An arginine on a surface loop was the most distinctive residue of the site: in the starting model, the binder laid aromatic rings against it and paired it with an aspartate. The target was an ASCH domain-containing protein from Microbacterium, possibly a single domain of it, and the binder was a 113-residue nanobody. Every complex described here was modelled, so structures and binding outcomes alike are predictions and not measurements.

Target sequence: MTRALFISIKPRYARAILEGRKTVEVRRRFPTVPPGTTVVLYSSSPERAIVGTVRLKHTSRMAPDRVWALHSEAIDIAEEALGQYLEGADASTLLEVEDPRPWVRPVPLEVLRALLGVEPPQSFRYLNPEQVDVITRSGADET

Starting nanobody: QVQLQESGGGLVQAGGSLRLSCAASGNTSILRLMGWYRQAPGKEREFVAAIWRDGFTFYADSVKGRFTISRDNAKNTVYLQMNSLKPEDTAVYYCASMFEGYWGQGTQVTVSS

The predicted pose of the binder on its target:
């Protein structure tokens, strides 16, 4: 019974993660999170829905100017866009993810609010196991 | 390019029932998740129920067990069966396409005590 990491991410990158093209998500400042943690993906505007989950494999930190050289294929972002995102940062956090589970029924923002009474995060937040169970029944297609 | 038209609202006594309909016309094949919202005077619009094209449903806690959402894909119509109505259910009820952003004009439901 462990909490889940609930993150907001742009639709293009959420899709890349769930399709397996992007296995590393880059953040500027981010806490270290235990391996095996479920990551619930909120796809931001214009999609505004929970679109699926992945499992966190590893959290690491590195200097921003080393990210492209070491992870360019896994991050599925143009070098220029990565440079712009990390401009001015003194560190970066890499979330390596695995086991993508796209949901057949994305859970839209208004349903998320009604079911859980929470807002999607600006960057991240945590959900307890009961909250994860509620939204998973709505979105995942196990049958 | 899609129009949503609600019907079936009216005045009903507490404990009674009403069935709302939302007929969709135009390019209806794009509509994925259809739903109902309601707005009472002086309050924010709130979610009531939603139904996926494949029939999977969501309900707000305040209406679970009393309201049933359904759809007839052949008629492009979504229904809201409202049973055991309470004065607190009094509101304008709106049909909406939750991903596409289409809204109906609303239908008034008034539940008297």

Residues are numbered sequentially along each chain, not by an antibody scheme. The arginine was target R105, held by W52, D54 and F56 of the binder's CDR2. Its loop continued through P106 and P108 into a helix bearing E110, V111, A114 and L115. Target E47, R48 and A49 lay to one side, and S138 sat on another helix. Each step introduced mutations into the template, meaning the best design so far, and was compared with it.

## Step 1: R32->L

Binder R32, in CDR1, had no steady contact with the target. Replacing it with leucine made the design rank far lower. The variant could not be placed confidently on the target, and since no direct contact had been at stake, the contacts did not explain why. The starting design remained the template.

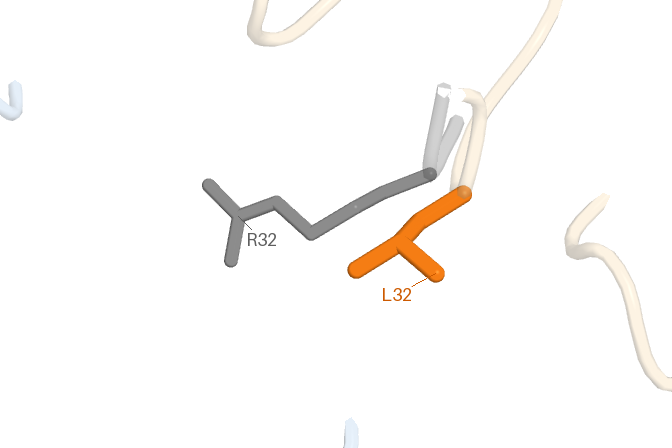
R32->L, with the old side chain in gray and the new one in orange; target residues, blue in these close-ups, were too distant to be drawn here. Here and below, any dashes link polar atoms that lie close in one sampled model; a bond that most other predictions lack is treated as absent in the text.

## Step 2: R32->L/M98->R

The same CDR1 mutation was paired with one in CDR3, where M98 only grazed target P108, E110 and V111. The modelled interface improved, and both mutations entered the template.

L32 had no steady partner. R98 packed against P108 and E110, formed a salt bridge with E110 and hydrogen-bonded to the backbone of E47 and R48, although this brought it near the positive side chain of R48. Framework F47 of the binder also gained contact with E110. Since R32->L alone had fared badly, the arginine was the likely source of the gain, its long stem and charged tip bridging two segments of the target.

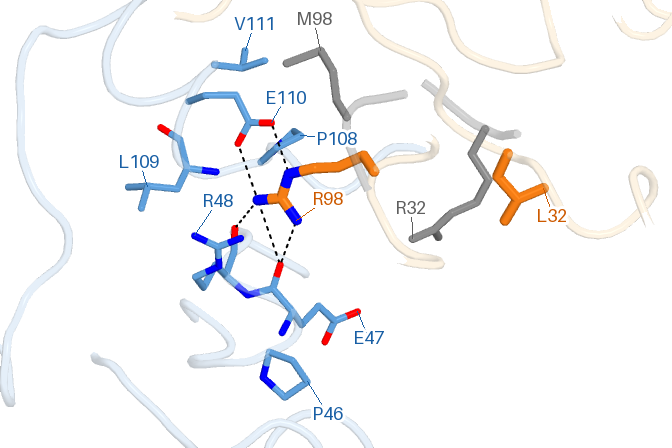
R32->L/M98->R, shown with target P46, E47, R48, P108, L109, E110 and V111.

## Step 3: F58->K

In the template, F58 of CDR2 rested against target V111 and S138. Lysine in its place was predicted to strengthen binding and was carried forward.

K58 lay along V111 and L115. Elsewhere, binder L32 reached P106, while W52 exchanged its packing on P106 for a hydrogen bond to that residue's backbone and also met V111. Lysine's hydrocarbon stem can cover nonpolar residues while its charge stays in water, and its flexibility may have let the neighbors settle. No salt bridge appeared to account for the gain.

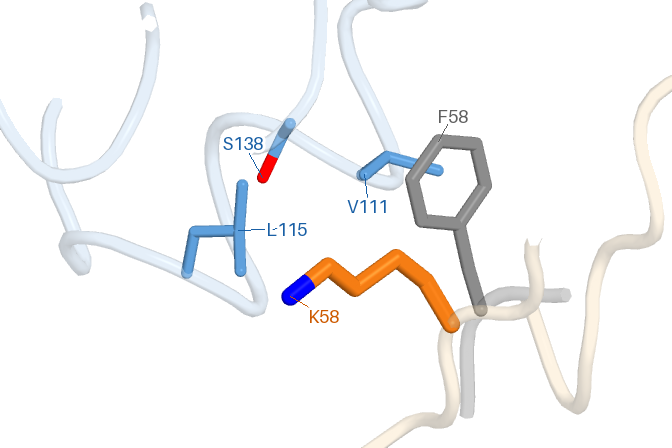
F58->K beside target V111, L115 and S138.

## Step 4: R98->M

This mutation restored the original methionine, replacing the arginine that linked target E110 to the E47 and R48 backbone and packed on P108. The modelled interface deteriorated sharply, and the template kept R98.

The binder shifted, leaving M98 against V111. Binder L32 came away from P106, Y37 lost its hydrogen bond to E110, and F47 lost its packing on that glutamate. Methionine is long but lacks both charge and hydrogen-bond donors. This single reversal suggested that the polar tip of R98 helped hold the whole pose.

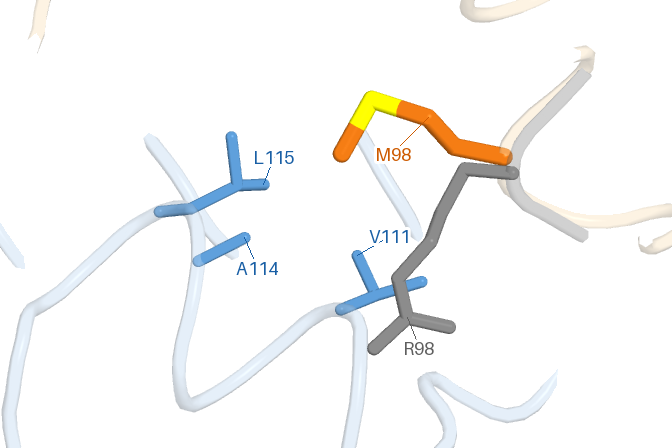
R98->M near target V111, A114 and L115, with the old binder laid onto the new pose.

## Step 5: R98->S

Serine was next tried in place of R98, the salt-bridge partner of target E110. The variant ranked far below the template and was dropped. No reliable pose emerged. A hydroxyl can form hydrogen bonds, but serine was probably much too short to span the gap between E110 and the E47 and R48 backbone.

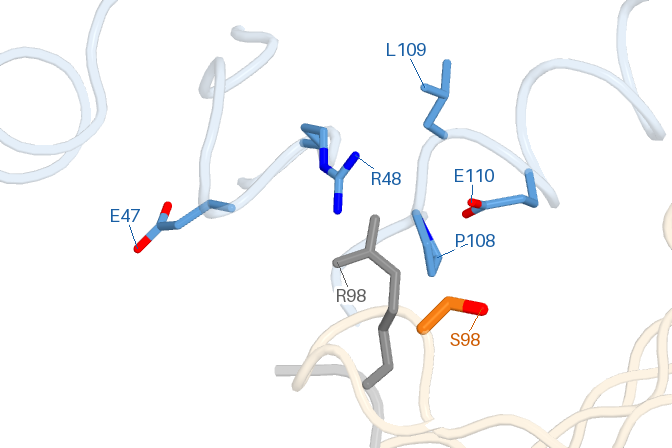
R98->S with target E47, R48, P108, L109 and E110.

## Step 6: K58->R

Binder K58, which lay on target V111 and L115, became arginine. The design ranked higher and became the new template.

R58 kept that packing and added a hydrogen bond to S138. Both side chains are positive, so the gain probably came from arginine's longer reach and broader set of donors, which let it touch both helices.

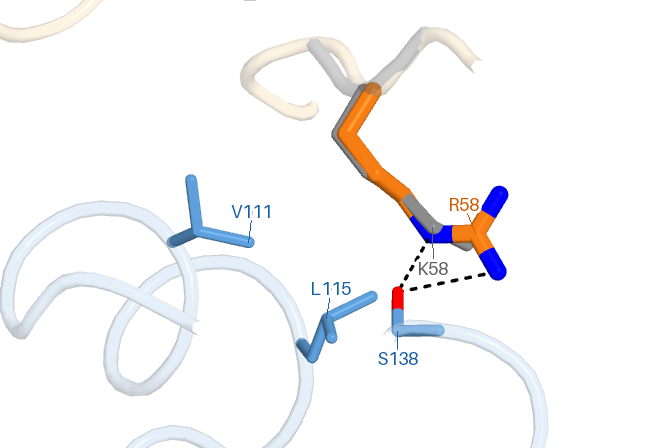
K58->R among target V111, L115 and S138.

## Step 7: L33->F/R98->G

L33 in CDR1 packed on target P108, as did R98, which also made its polar links to E47, R48 and E110. Enlarging the first and stripping the side chain from the second was predicted to weaken binding greatly. Neither mutation was kept.

The model gave no dependable placement. Losing R98 could have been enough, judging by the earlier steps, so the effect of phenylalanine at 33 remained unknown.

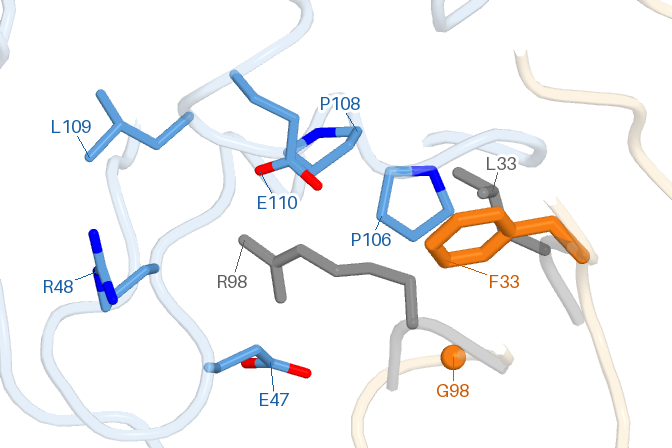
L33->F/R98->G laid onto the earlier design's pose, with target E47, R48, P106, P108, L109 and E110.

## Step 8: R98->I

Isoleucine replaced R98 where it ran past target P108 toward E110 and the E47 and R48 backbone. This design ranked much lower, leaving the template unchanged. Its position on the target was uncertain. A branched, nonpolar side chain might suit the proline, but it could supply neither the salt bridge nor the backbone hydrogen bonds.

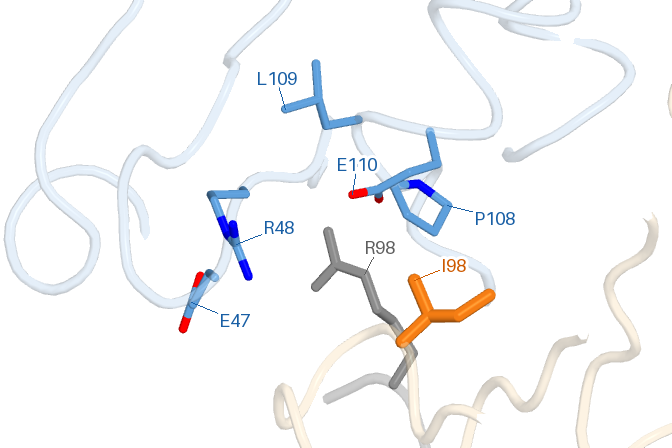
R98->I alongside target E47, R48, P108, L109 and E110.

## Step 9: F99->I

F99, in CDR3, packed against target E47, A49, P106 and P108. With isoleucine there, the modelled interface deteriorated, and F99 stayed.

I99 still touched E47 and P106 but no longer reached A49 or P108. Proline rings pack well against aromatic faces, and the smaller aliphatic side chain apparently filled only part of the space.

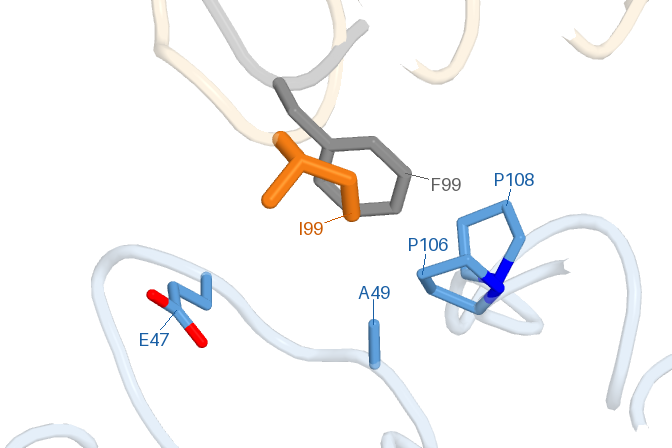
F99->I with target E47, A49, P106 and P108.

## Step 10: R58->M

Binder R58 covered target V111 and L115 and hydrogen-bonded to S138. Methionine at this position was predicted to weaken binding and was not adopted.

M58 preserved the nonpolar packing but lost the hydrogen bond. This mirrored the comparison with lysine and supported the inference that reaching S138 set arginine apart.

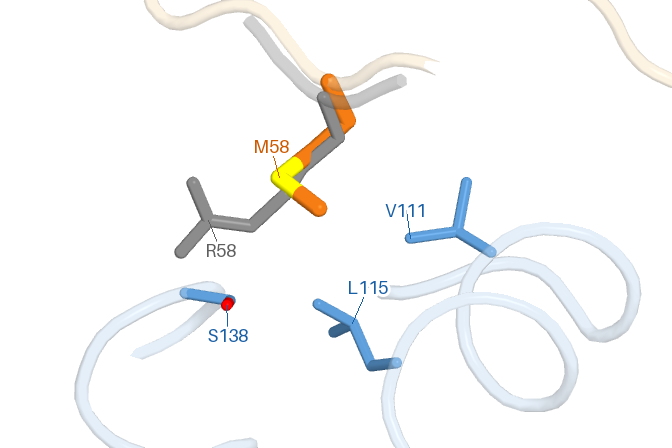
R58->M next to target V111, L115 and S138.

## Step 11: F99->Y

This mutation added a hydroxyl to the ring that sat among target E47, A49, P106 and P108. The variant ranked far lower, so the template retained phenylalanine.

Y99 hydrogen-bonded to the P106 backbone and still touched A49, but its packing on E47 and both prolines was gone. Binder L32 also lost P106. Accommodating the hydroxyl seemed to have moved the ring, at a cost the new hydrogen bond did not repay.

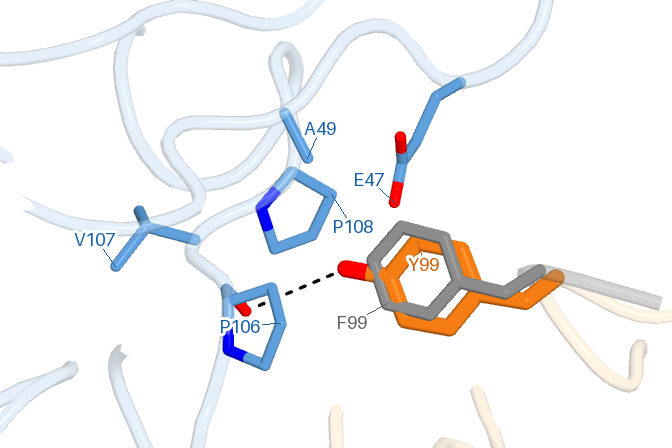
F99->Y with target E47, A49, P106, V107 and P108.

## Step 12: Y59->H

Y59 of CDR2, which only brushed target A114, was changed to histidine. The ranking was essentially unchanged, and the template stood. H59 made no lasting contact, consistent with a peripheral position that contributed little.

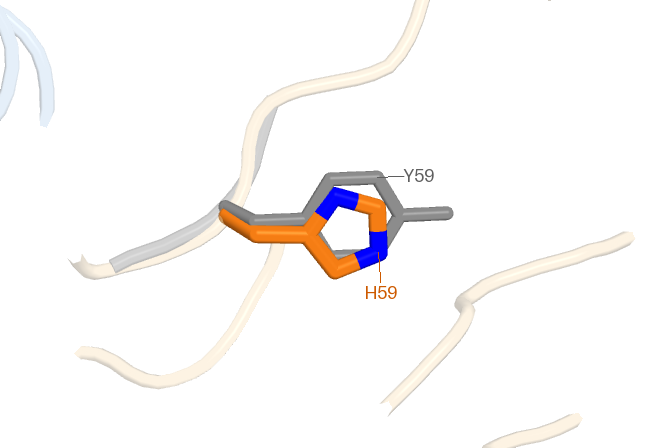
Y59->H, with no target residue near enough to be drawn.

## Step 13: F56->Q

The ring of binder F56 lay against target R105, S138 and T143. Substituting glutamine was predicted to weaken binding severely, and the mutation was discarded.

The complex could not be modelled with confidence. Although these target residues are polar, an arginine can stack on an aromatic face, and a flexible amide probably offered a poor substitute for that surface.

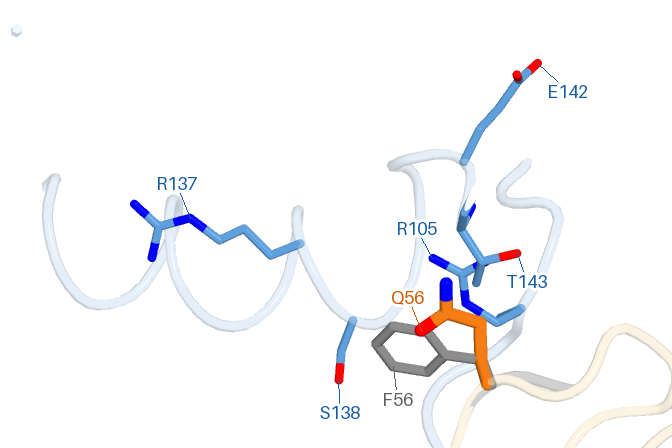
F56->Q laid onto the earlier design's pose, with target R105, R137, S138, E142 and T143.

## Step 14: F56->Y

Tyrosine was then tried in place of the same ring against target R105, S138 and T143. The modelled interface was about as good as before, and the template kept F56.

Y56 packed on R105 and S138, though not on T143. The ring appeared to be what mattered, and the hydroxyl that had been so costly at 99 was tolerated here.

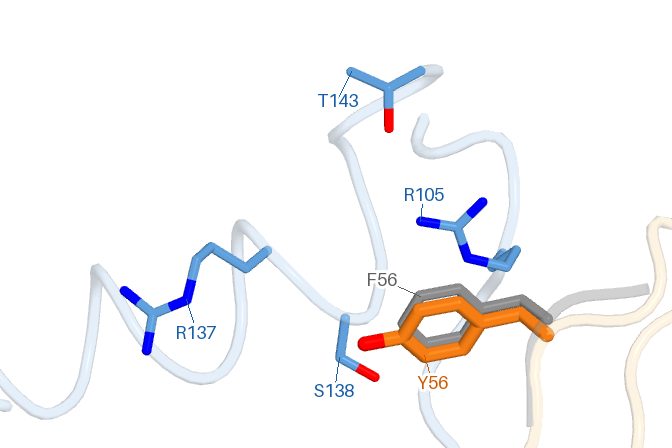
F56->Y beside target R105, R137, S138 and T143.

## Step 15: Y59->L/F99->D

Leucine replaced binder Y59, at the fringe of target A114, and aspartate replaced F99, which lay on E47, A49, P106 and P108. Together they ranked far lower and were set aside.

No trustworthy pose was found. Aspartate was the likelier cause, since it removed the ring and would put a negative charge near E47, but neither mutation was tested alone.

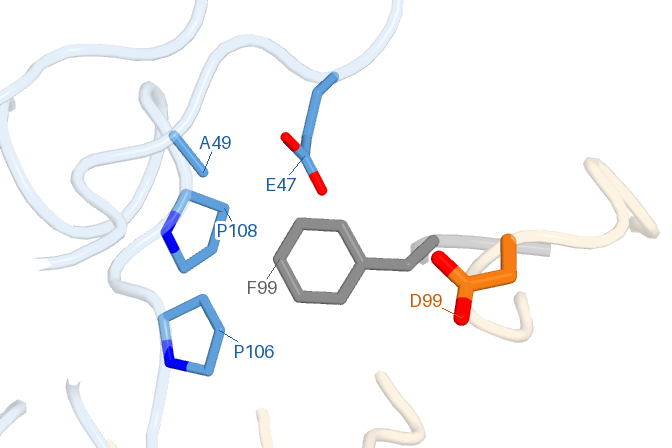
F99->D laid onto the earlier design's pose, with target E47, A49, P106 and P108.

## Step 16: L32->K/R98->M

Binder L32 packed on target P106, while R98 covered P108 and tied E110 to the E47 and R48 backbone. With lysine and methionine in their places, the modelled interface deteriorated markedly, and both mutations were dropped.

K32 scarcely reached P106, and M98 kept only P108. Binder F99 gained contact with V51, but F47 lost V111, F56 lost S138 and R58 lost L115. The widespread loosening recalled R98->M alone, so the lysine's share could not be judged.

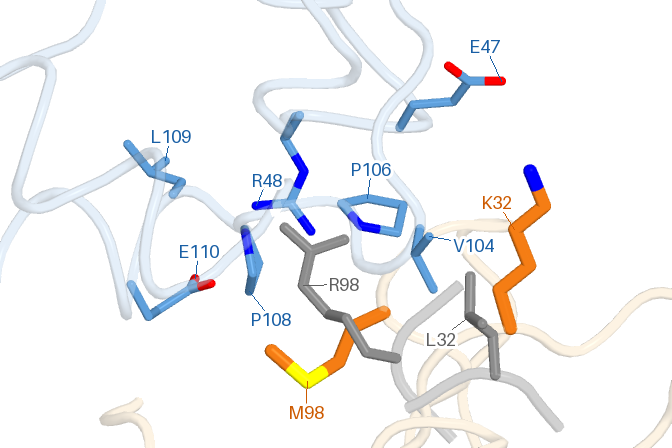
L32->K/R98->M with target E47, R48, V104, P106, P108, L109 and E110.

## Step 17: F56->S

Binder F56, packed on target R105, S138 and T143, was cut down to serine. The design ranked far below the template and was not kept. As with glutamine, the pose was uncertain, again suggesting that a polar group could not replace the aromatic face.

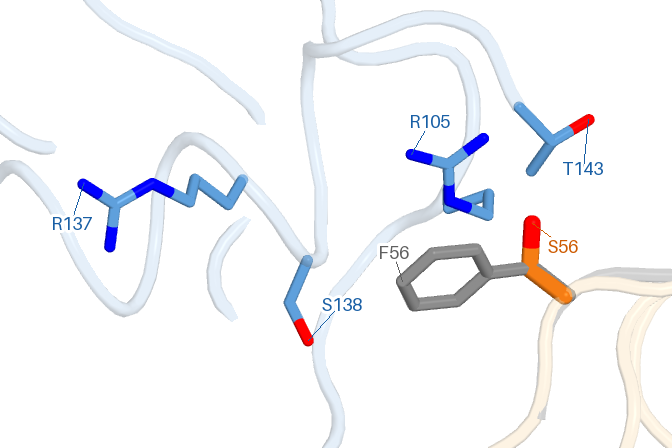
F56->S laid onto the earlier design's pose, with target R105, R137, S138 and T143.

## The resulting design

The best design was the template from step 6, carrying R32->L/F58->R/M98->R. It ranked far higher than the starting nanobody, and its interface was modelled with confidence.

Final sequence: QVQLQESGGGLVQAGGSLRLSCAASGNTSILLLMGWYRQAPGKEREFVAAIWRDGFTRYADSVKGRFTISRDNAKNTVYLQMNSLKPEDTAVYYCASRFEGYWGQGTQVTVSS

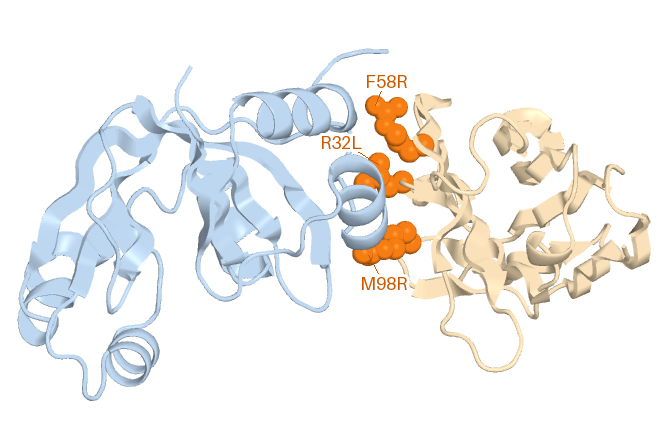
The whole final complex, with the target in pale blue, the binder in pale orange and the side chains that differ from the start as orange spheres.

## What the predictions favored

The predictions favored arginine at binder position 98, pairing with target E110 and reaching the E47 and R48 backbone. Every design with an uncharged residue substituted there ranked far lower. At 58 they favored another arginine, with its stem over V111 and L115 and its tip at S138.

They also favored phenylalanine at 99, against A49 and the prolines P106 and P108, and either phenylalanine or tyrosine at 56, against R105. The mutations to avoid were smaller nonpolar or hydroxyl-bearing side chains at 99 and non-aromatic polar ones at 56.

Binder L33, Y37, F47, W52 and D54 completed the modelled interface but were never varied alone. Position 59 tolerated histidine, and L32 touched P106 without ever showing a benefit of its own. Overall, the models preferred rings on the target's proline and arginine loop, flanked by long arginines that combined packing with polar bonds.